# Minibinder variants against a ChrR-like cupin

The site on this ChrR-like cupin domain-containing protein from Pseudomonadota posed a mixed chemical problem. It consisted mostly of loops, where flexible lysines and other polar groups lay among prolines, aromatic rings and aliphatic side chains. An 89-residue minibinder had to cover that surface while compensating for the water it displaced.

Target sequence: MNSNLAALSVVFAIGCLGSSTGWAEPGDYIMVTPKDIKWADNPALPKGAKTAVIQGDPKVGPYIVRVKLPPNYIIPAHTHPDERTVTVISGTWYHGDGDKFDAAKLHEFPAGSIFGEGHVRHFGASKGTEVILQVEGPGPNGIDYVNPADDPRKK

Starting binder sequence: MKKYVLFAFNAYDSEEDEIFPVGVVVDRETKEVVGQAILSDETQKDYVEYIKTEPDVLVVEDPDIVLYNEDLDEEIEKQALEMLKELLQ

The two are predicted to dock like this:
Amino acid sequence: MNSNLAALSVVFAIGCLGSSTGWAEPGDYIMVTPKDIKWADNPALPKGAKTAVIQGDPKVGPYIVRVKLPPNYIIPAHTHPDERTVTVISGTWYHGDGDKFDAAKLHEFPAGSIFGEGHVRHFGASKGTEVILQVEGPGPNGIDYVNPADDPRKK
Amino acid sequence: MKKYVLFAFNAYDSEEDEIFPVGVVVDRETKEVVGQAILSDETQKDYVEYIKTEPDVLVVEDPDIVLYNEDLDEEIEKQALEMLKELLQ
Repeated sequence: MNSNLAALSVVFAIGCLGSSTGWAEPGDYIMVTPKDIKWADNPALPKGAKTAVIQGDPKVGPYIVRVKLPPNYIIPAHTHPDERTVTVISGTWYHGDGDKFDAAKLHEFPAGSIFGEGHVRHFGASKGTEVILQVEGPGPNGIDYVNPADDPRKK
Repeated sequence: MKKYVLFAFNAYDSEEDEIFPVGVVVDRETKEVVGQAILSDETQKDYVEYIKTEPDVLVVEDPDIVLYNEDLDEEIEKQALEMLKELLQ
């Protein structure tokens, strides 16, 4: 929302009382196709994961992000600072609650699934397919590993 | 032939003066590294047991391999690809 209080001007402003149109400005809403997504490595996750910010600033407030995970991958037990909603966009993700990774506690979430996660300790895995997740939360986004030795940032 | 191989071995972190387990998943057909993890001993054990149930993954463990290189990330991938070459012979 930069700037345009200086505006001015002009002909249209008078005719409209400044607000007669009620128009949506270009860029008031996101318009993102899969080809527009800019994937980047995520050092907070085991190597191979990619993350893309779709909307917002995950460091400080509400966000939409996507996470791309390779096949045969795990995320060790962890928590998040916010309560967020996860949608499985493609592939099948496996998610369970607990203090450590435990395959017997994994539940299957195929593409189209939606589940919540946050402060409760949890873990996840993929099997033979790549997985794309969408994560939406109030922020801040983050991750805290239950076992510090599982934190890829501390290696 | 199984599509993926998990190579499990060790690396040394000189700053922490610790040996850590490493898992590297490689695609056998493309010969590309698809992911790697440096994990606690407990998590690595659980991860290896999880992967052993996967029909498309071969698990190759060599706990006697310990990498001591300065650029550890690159050397971990190099080590896994060398182990793949031996496996494919």

All structures and binding outcomes below were estimated by computation, and none was measured. Mutations were made in the binder, each time on the running best, which initially was the starting design.

## Round 1: F20D/D46Y

Adding F20D/D46Y was predicted to make binding much weaker. Binder Phe20, in strand 2, had rested against target Lys155, and binder Asp46, in helix 1, had formed a salt bridge with target Lys100. The variant could not be placed reliably, so its contacts were unknown. Losing either the nonpolar packing or the charge pair could have been responsible.

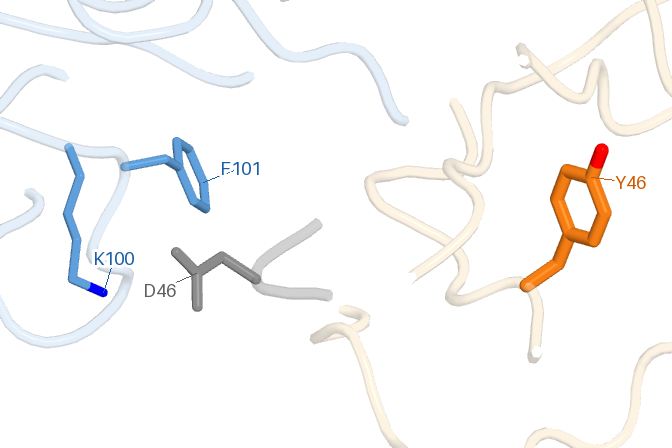
D46Y overlaid on the starting pose near target Lys100 and Phe101, with the old side chain gray, the new one orange and target residues blue. Dashes in these pictures mark polar contacts in a single prediction; a bond that most other predictions lack is treated as absent in the text.

## Round 2: V25T/E54D

Relative to the running best, V25T/E54D was likely detrimental to binding. The shorter Asp54, in a binder loop, still touched target Lys127 but exchanged the salt bridge for a hydrogen bond to the backbone of target Gly128. Binder Thr25, in strand 2, made fuller contact with target Asn72, while binder Tyr50 lost target Ile74. Reduced reach at position 54 may have mattered, but neither mutation was tested alone.

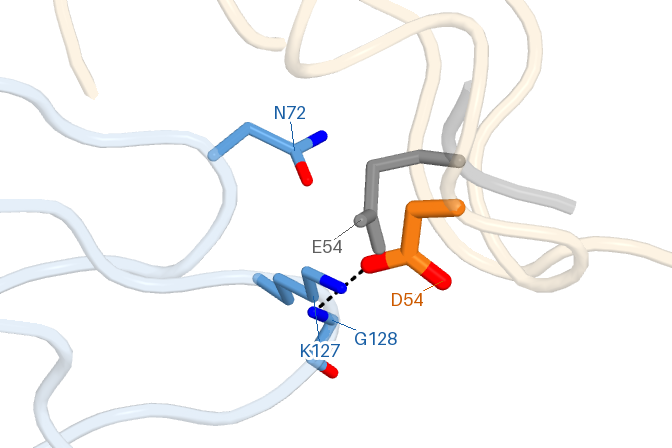
E54D beside target Asn72, Lys127 and Gly128.

## Round 3: A37S/E54K

For predicted binding, A37S/E54K was harmful. Binder Lys54 put a positive charge next to target Lys127, plausibly turning attraction into repulsion, and binder Tyr50 lost its contact with that lysine. In strand 3, binder Ala37 had only grazed target Pro46, and serine made no lasting contact.

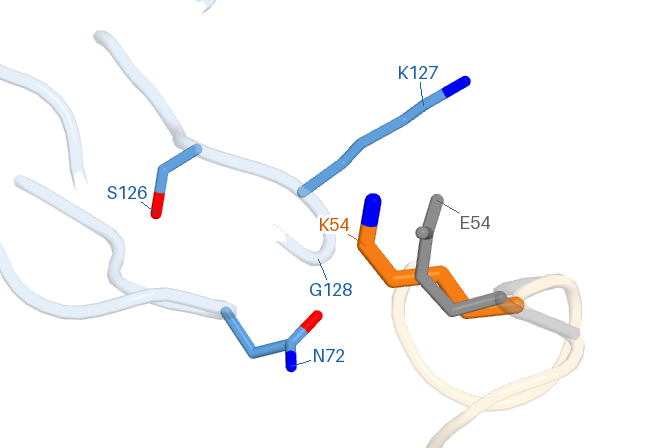
E54K with target Asn72, Ser126, Lys127 and Gly128.

## Round 4: Y4R/D56N

Y4R/D56N was flagged for a large predicted loss of affinity. Binder Tyr4, in strand 1, had lain against target Pro71, whereas the binder's loop residue Asp56 had only brushed target Asn72 and Gly128. No dependable complex emerged. Aromatic rings pack well on proline, so removing the tyrosine was a plausible cause, though removing the acid could also have contributed.

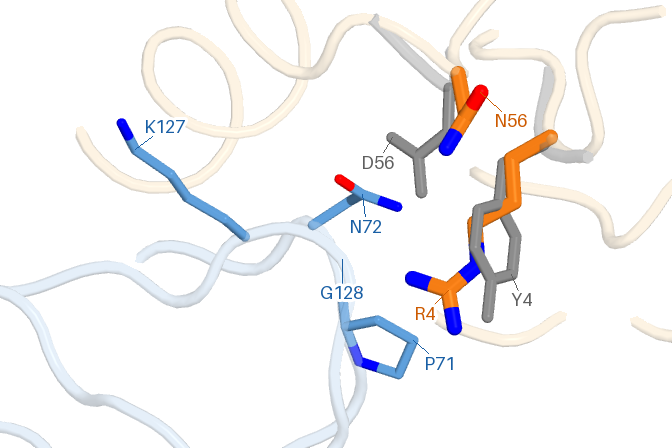
Y4R/D56N overlaid on the starting pose near target Pro71, Asn72, Lys127 and Gly128.

## Round 5: D56S/E77M

The binder with D56S/E77M was computed to underperform the running best by far, and its position on the target was uncertain. Binder Asp56 had been peripheral, and binder Glu77, in helix 2, had scarcely reached target Lys47. These faint contacts did not explain the result, although losing two acids may have reduced attraction to a lysine-rich site.

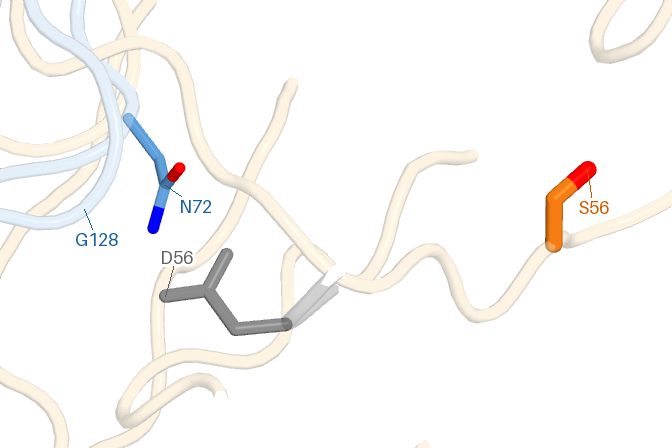
D56S overlaid on the starting pose near target Asn72 and Gly128.

## Round 6: G35V/Y50F

Adding G35V/Y50F was expected to make binding much tighter, and this variant became the running best. In binder strand 3, Gly35 had only skimmed target Lys47 and Gly48, whereas valine supplied a nonpolar side chain that settled against target Pro70 and Tyr73.

In helix 1, binder Phe50 kept the tyrosine's contacts with target Phe101, Ala103, Leu106, Ala125 and Lys127. It gave up target Ile74 and a hydrogen bond to the backbone of target Ser126. Binder Ser40 also lost its hydrogen bond to target Asn147, and binder Val57 left target Asn72. New hydrophobic burial at position 35, a less polar ring at 50, or both apparently outweighed these losses.

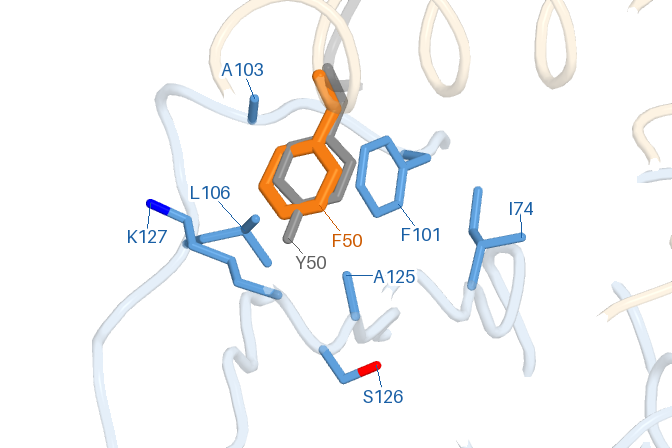
Y50F among target Ile74, Phe101, Ala103, Leu106, Ala125, Ser126 and Lys127.

## Round 7: F20L/I51L

F20L/I51L was likely beneficial for binding, according to the prediction, and both mutations were carried forward. Binder Phe20 no longer had a stable partner in the running best, but Leu20 reached target Lys155, whose methylene groups offered nonpolar surface. In helix 1, binder Leu51 touched target Asn72 as isoleucine had. Either leucine may have improved the fit.

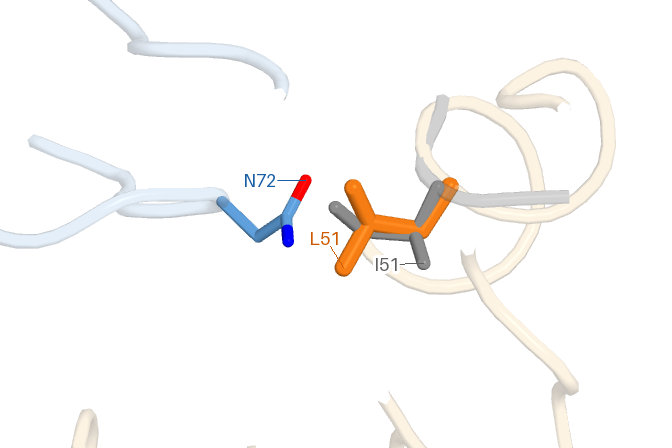
I51L next to target Asn72.

## Round 8: L39R/L51F

For modelled binding, L39R/L51F was very harmful. Binder Phe51 kept target Asn72 and added target Ile74. The binder's loop residue 39 stayed marginally in touch with target Ala149 and Asp150 but no longer with Pro76. Elsewhere, binder Asp73 lost its packing and salt bridge with target Lys47. The bulkier ring or the added positive charge may have shifted the binder, so an extra contact was no guarantee of improvement.

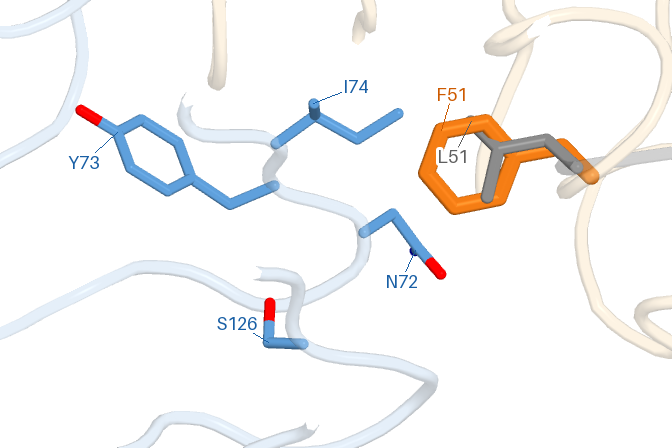
L51F with target Asn72, Tyr73, Ile74 and Ser126.

## Round 9: E18T/S40Y

The prediction flagged E18T/S40Y as a possible affinity loss. At binder loop position 40, tyrosine added packing against target Asn147 and retained both the Ala149 contact and the backbone hydrogen bond to target Asp150. However, serine's side-chain bond to Asp150 disappeared, which may have been costly. Binder Glu42 and Asp73 also stopped packing against target Lys100 and Lys47, respectively. Binder position 18, in strand 2, had no persistent contact before or after.

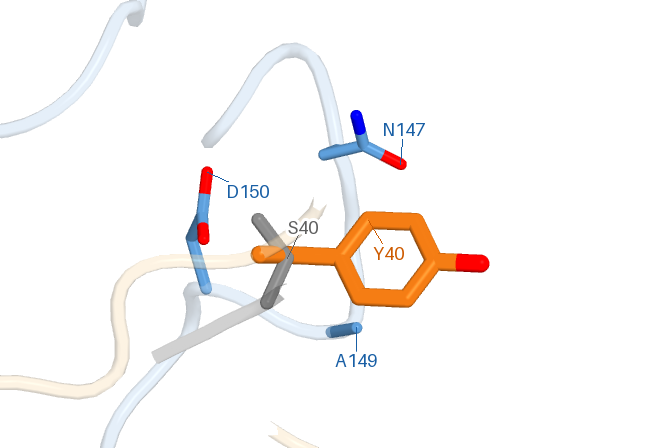
S40Y beside target Asn147, Ala149 and Asp150.

## Round 10: L39A/E54K

The binder with L39A/E54K was predicted to fall far short of the running best, and it had no trustworthy placement. Charge reversal again removed the acid that paired with target Lys127, consistent with round 3. Binder Leu39 had touched target Pro76, Ala149 and Asp150 only lightly, but it may have helped to shape its own loop.

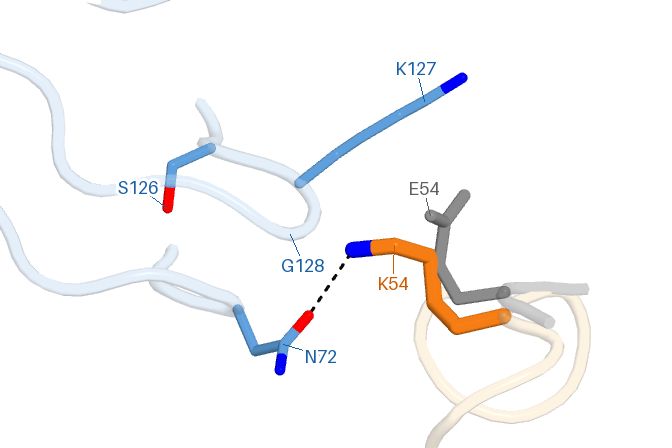
E54K near target Asn72, Ser126, Lys127 and Gly128.

## Round 11: Y4L/L39I

Adding Y4L/L39I was computed to weaken binding greatly, leaving the bound arrangement uncertain. As in round 4, the binder lost the ring that had covered target Pro71, suggesting that an aliphatic replacement might not suffice. The β-branched isoleucine could equally have disturbed the binder loop at position 39.

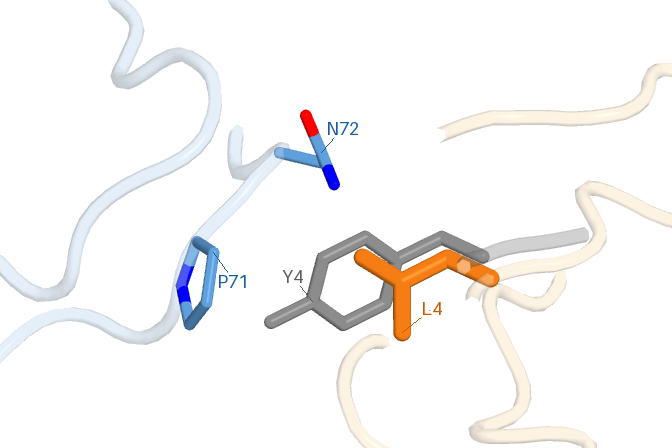
Y4L beside target Pro71 and Asn72.

## Round 12: E18D/D73R

Relative to the running best, E18D/D73R was likely neutral for binding, and it was not kept. In binder helix 2, Arg73 traded aspartate's packing and salt bridge with target Lys47 for a hydrogen bond to the backbone of target Pro152. Binder position 18 still lacked a regular partner. The bridge therefore seemed dispensable, or was offset by the new bond.

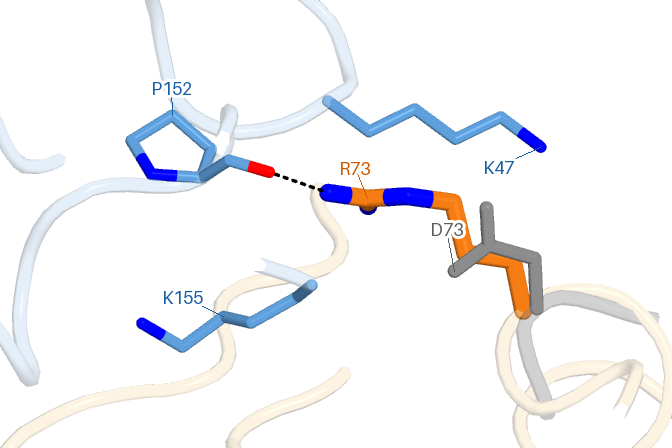
D73R with target Lys47, Pro152 and Lys155.

## Round 13: V35E/L51K

For predicted binding, V35E/L51K was severely harmful. Binder Val35 had covered target Pro70 and Tyr73, and binder Leu51 had leaned on target Asn72. Both became charged, and no reliable complex was obtained. The cost of stripping water from either charge at a packed interface offered a reasonable explanation.

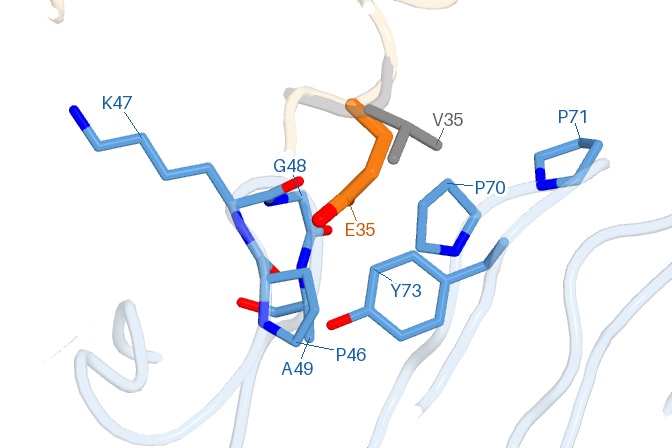
V35E overlaid on the running best's pose near target Lys47, Gly48, Pro70 and Tyr73.

## Round 14: Q36R/I38M

Q36R/I38M was flagged for a predicted affinity gain and became the running best. In strand 3, binder Arg36 preserved the packing and backbone-to-backbone hydrogen bond with target Lys47, despite their like charges. Binder Met38 lay against target Lys155, as isoleucine had. Target Lys47 left binder Asp73 and formed a salt bridge with binder Glu77, which may have tempered the repulsion. Flexible methionine may also have fitted better, but the contacts did not single out a cause.

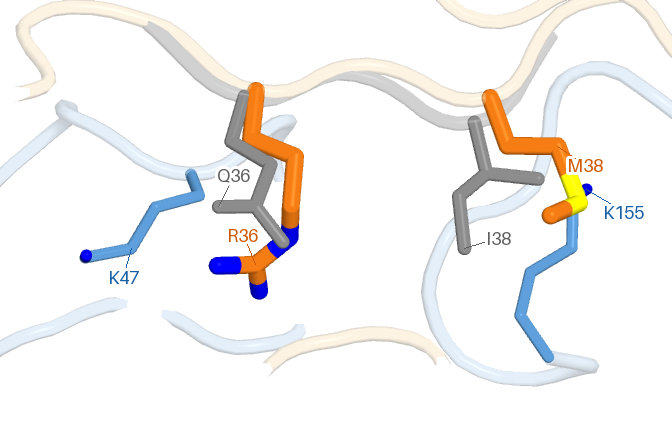
Q36R/I38M with target Lys47 and Lys155.

## Round 15: V35I/E54Q

The binder with V35I/E54Q was expected to roughly match the running best and was not adopted. Binder Ile35 retained target Pro70 and Tyr73, while binder Gln54 stayed against target Lys127 without a salt bridge. Binder Val57 replaced Val25 against target Asn72, and binder Asp46 and Phe50 lost target Phe101 and Ala103, respectively. A neutral side chain of glutamate's length thus seemed acceptable at position 54, unless isoleucine masked a loss.

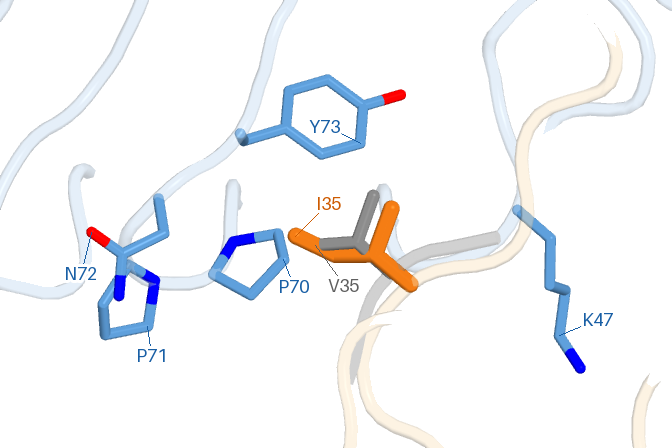
V35I among target Lys47, Pro70, Pro71, Asn72 and Tyr73.

## The best design and what the target favored

The round 14 variant was the best overall. It carried F20L/G35V/Q36R/I38M/Y50F/I51L, had a confidently modelled interface and was predicted to bind far better than the start.

Final binder sequence: MKKYVLFAFNAYDSEEDEILPVGVVVDRETKEVVVRAMLSDETQKDYVEFLKTEPDVLVVEDPDIVLYNEDLDEEIEKQALEMLKELLQ

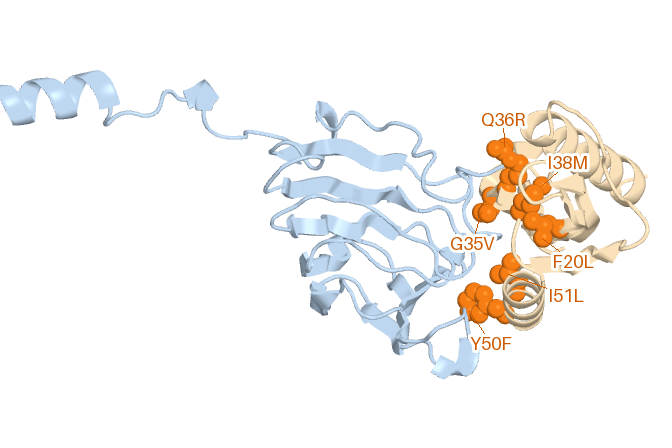
The whole final complex, with the target pale blue, the binder pale orange and side chains that differ from the start as orange spheres.

Because mutations came in pairs, preferences at single positions remained inferences. The predictions favored a binder with phenylalanine at 50 against the target patch of Phe101, Ala103, Leu106 and Ala125, and valine or isoleucine at 35 against target Pro70 and Tyr73. Further packing came from binder Tyr4, Leu51, Met38 and Leu20, which in the final model met target Pro71, Asn72, Lys155 and Ala149, respectively.

Among polar contacts, the favored design kept binder Ser40 and Thr43 bonded to target Asp150, binder Tyr47 bonded to the backbone of target Asn72, and the backbone of binder Arg36 paired with target Lys47. Binder acids at 46, 54 and 77 faced target Lys100, Lys127 and Lys47, although glutamine appeared tolerable at 54.

The predictions disfavored variants with charges at binder positions 20, 35 or 51, lysine or aspartate at 54, or aromatic rings at 40, 46 or 51. They also favored keeping binder Tyr4, Leu39 and Asp56, even though the last two hardly touched the target.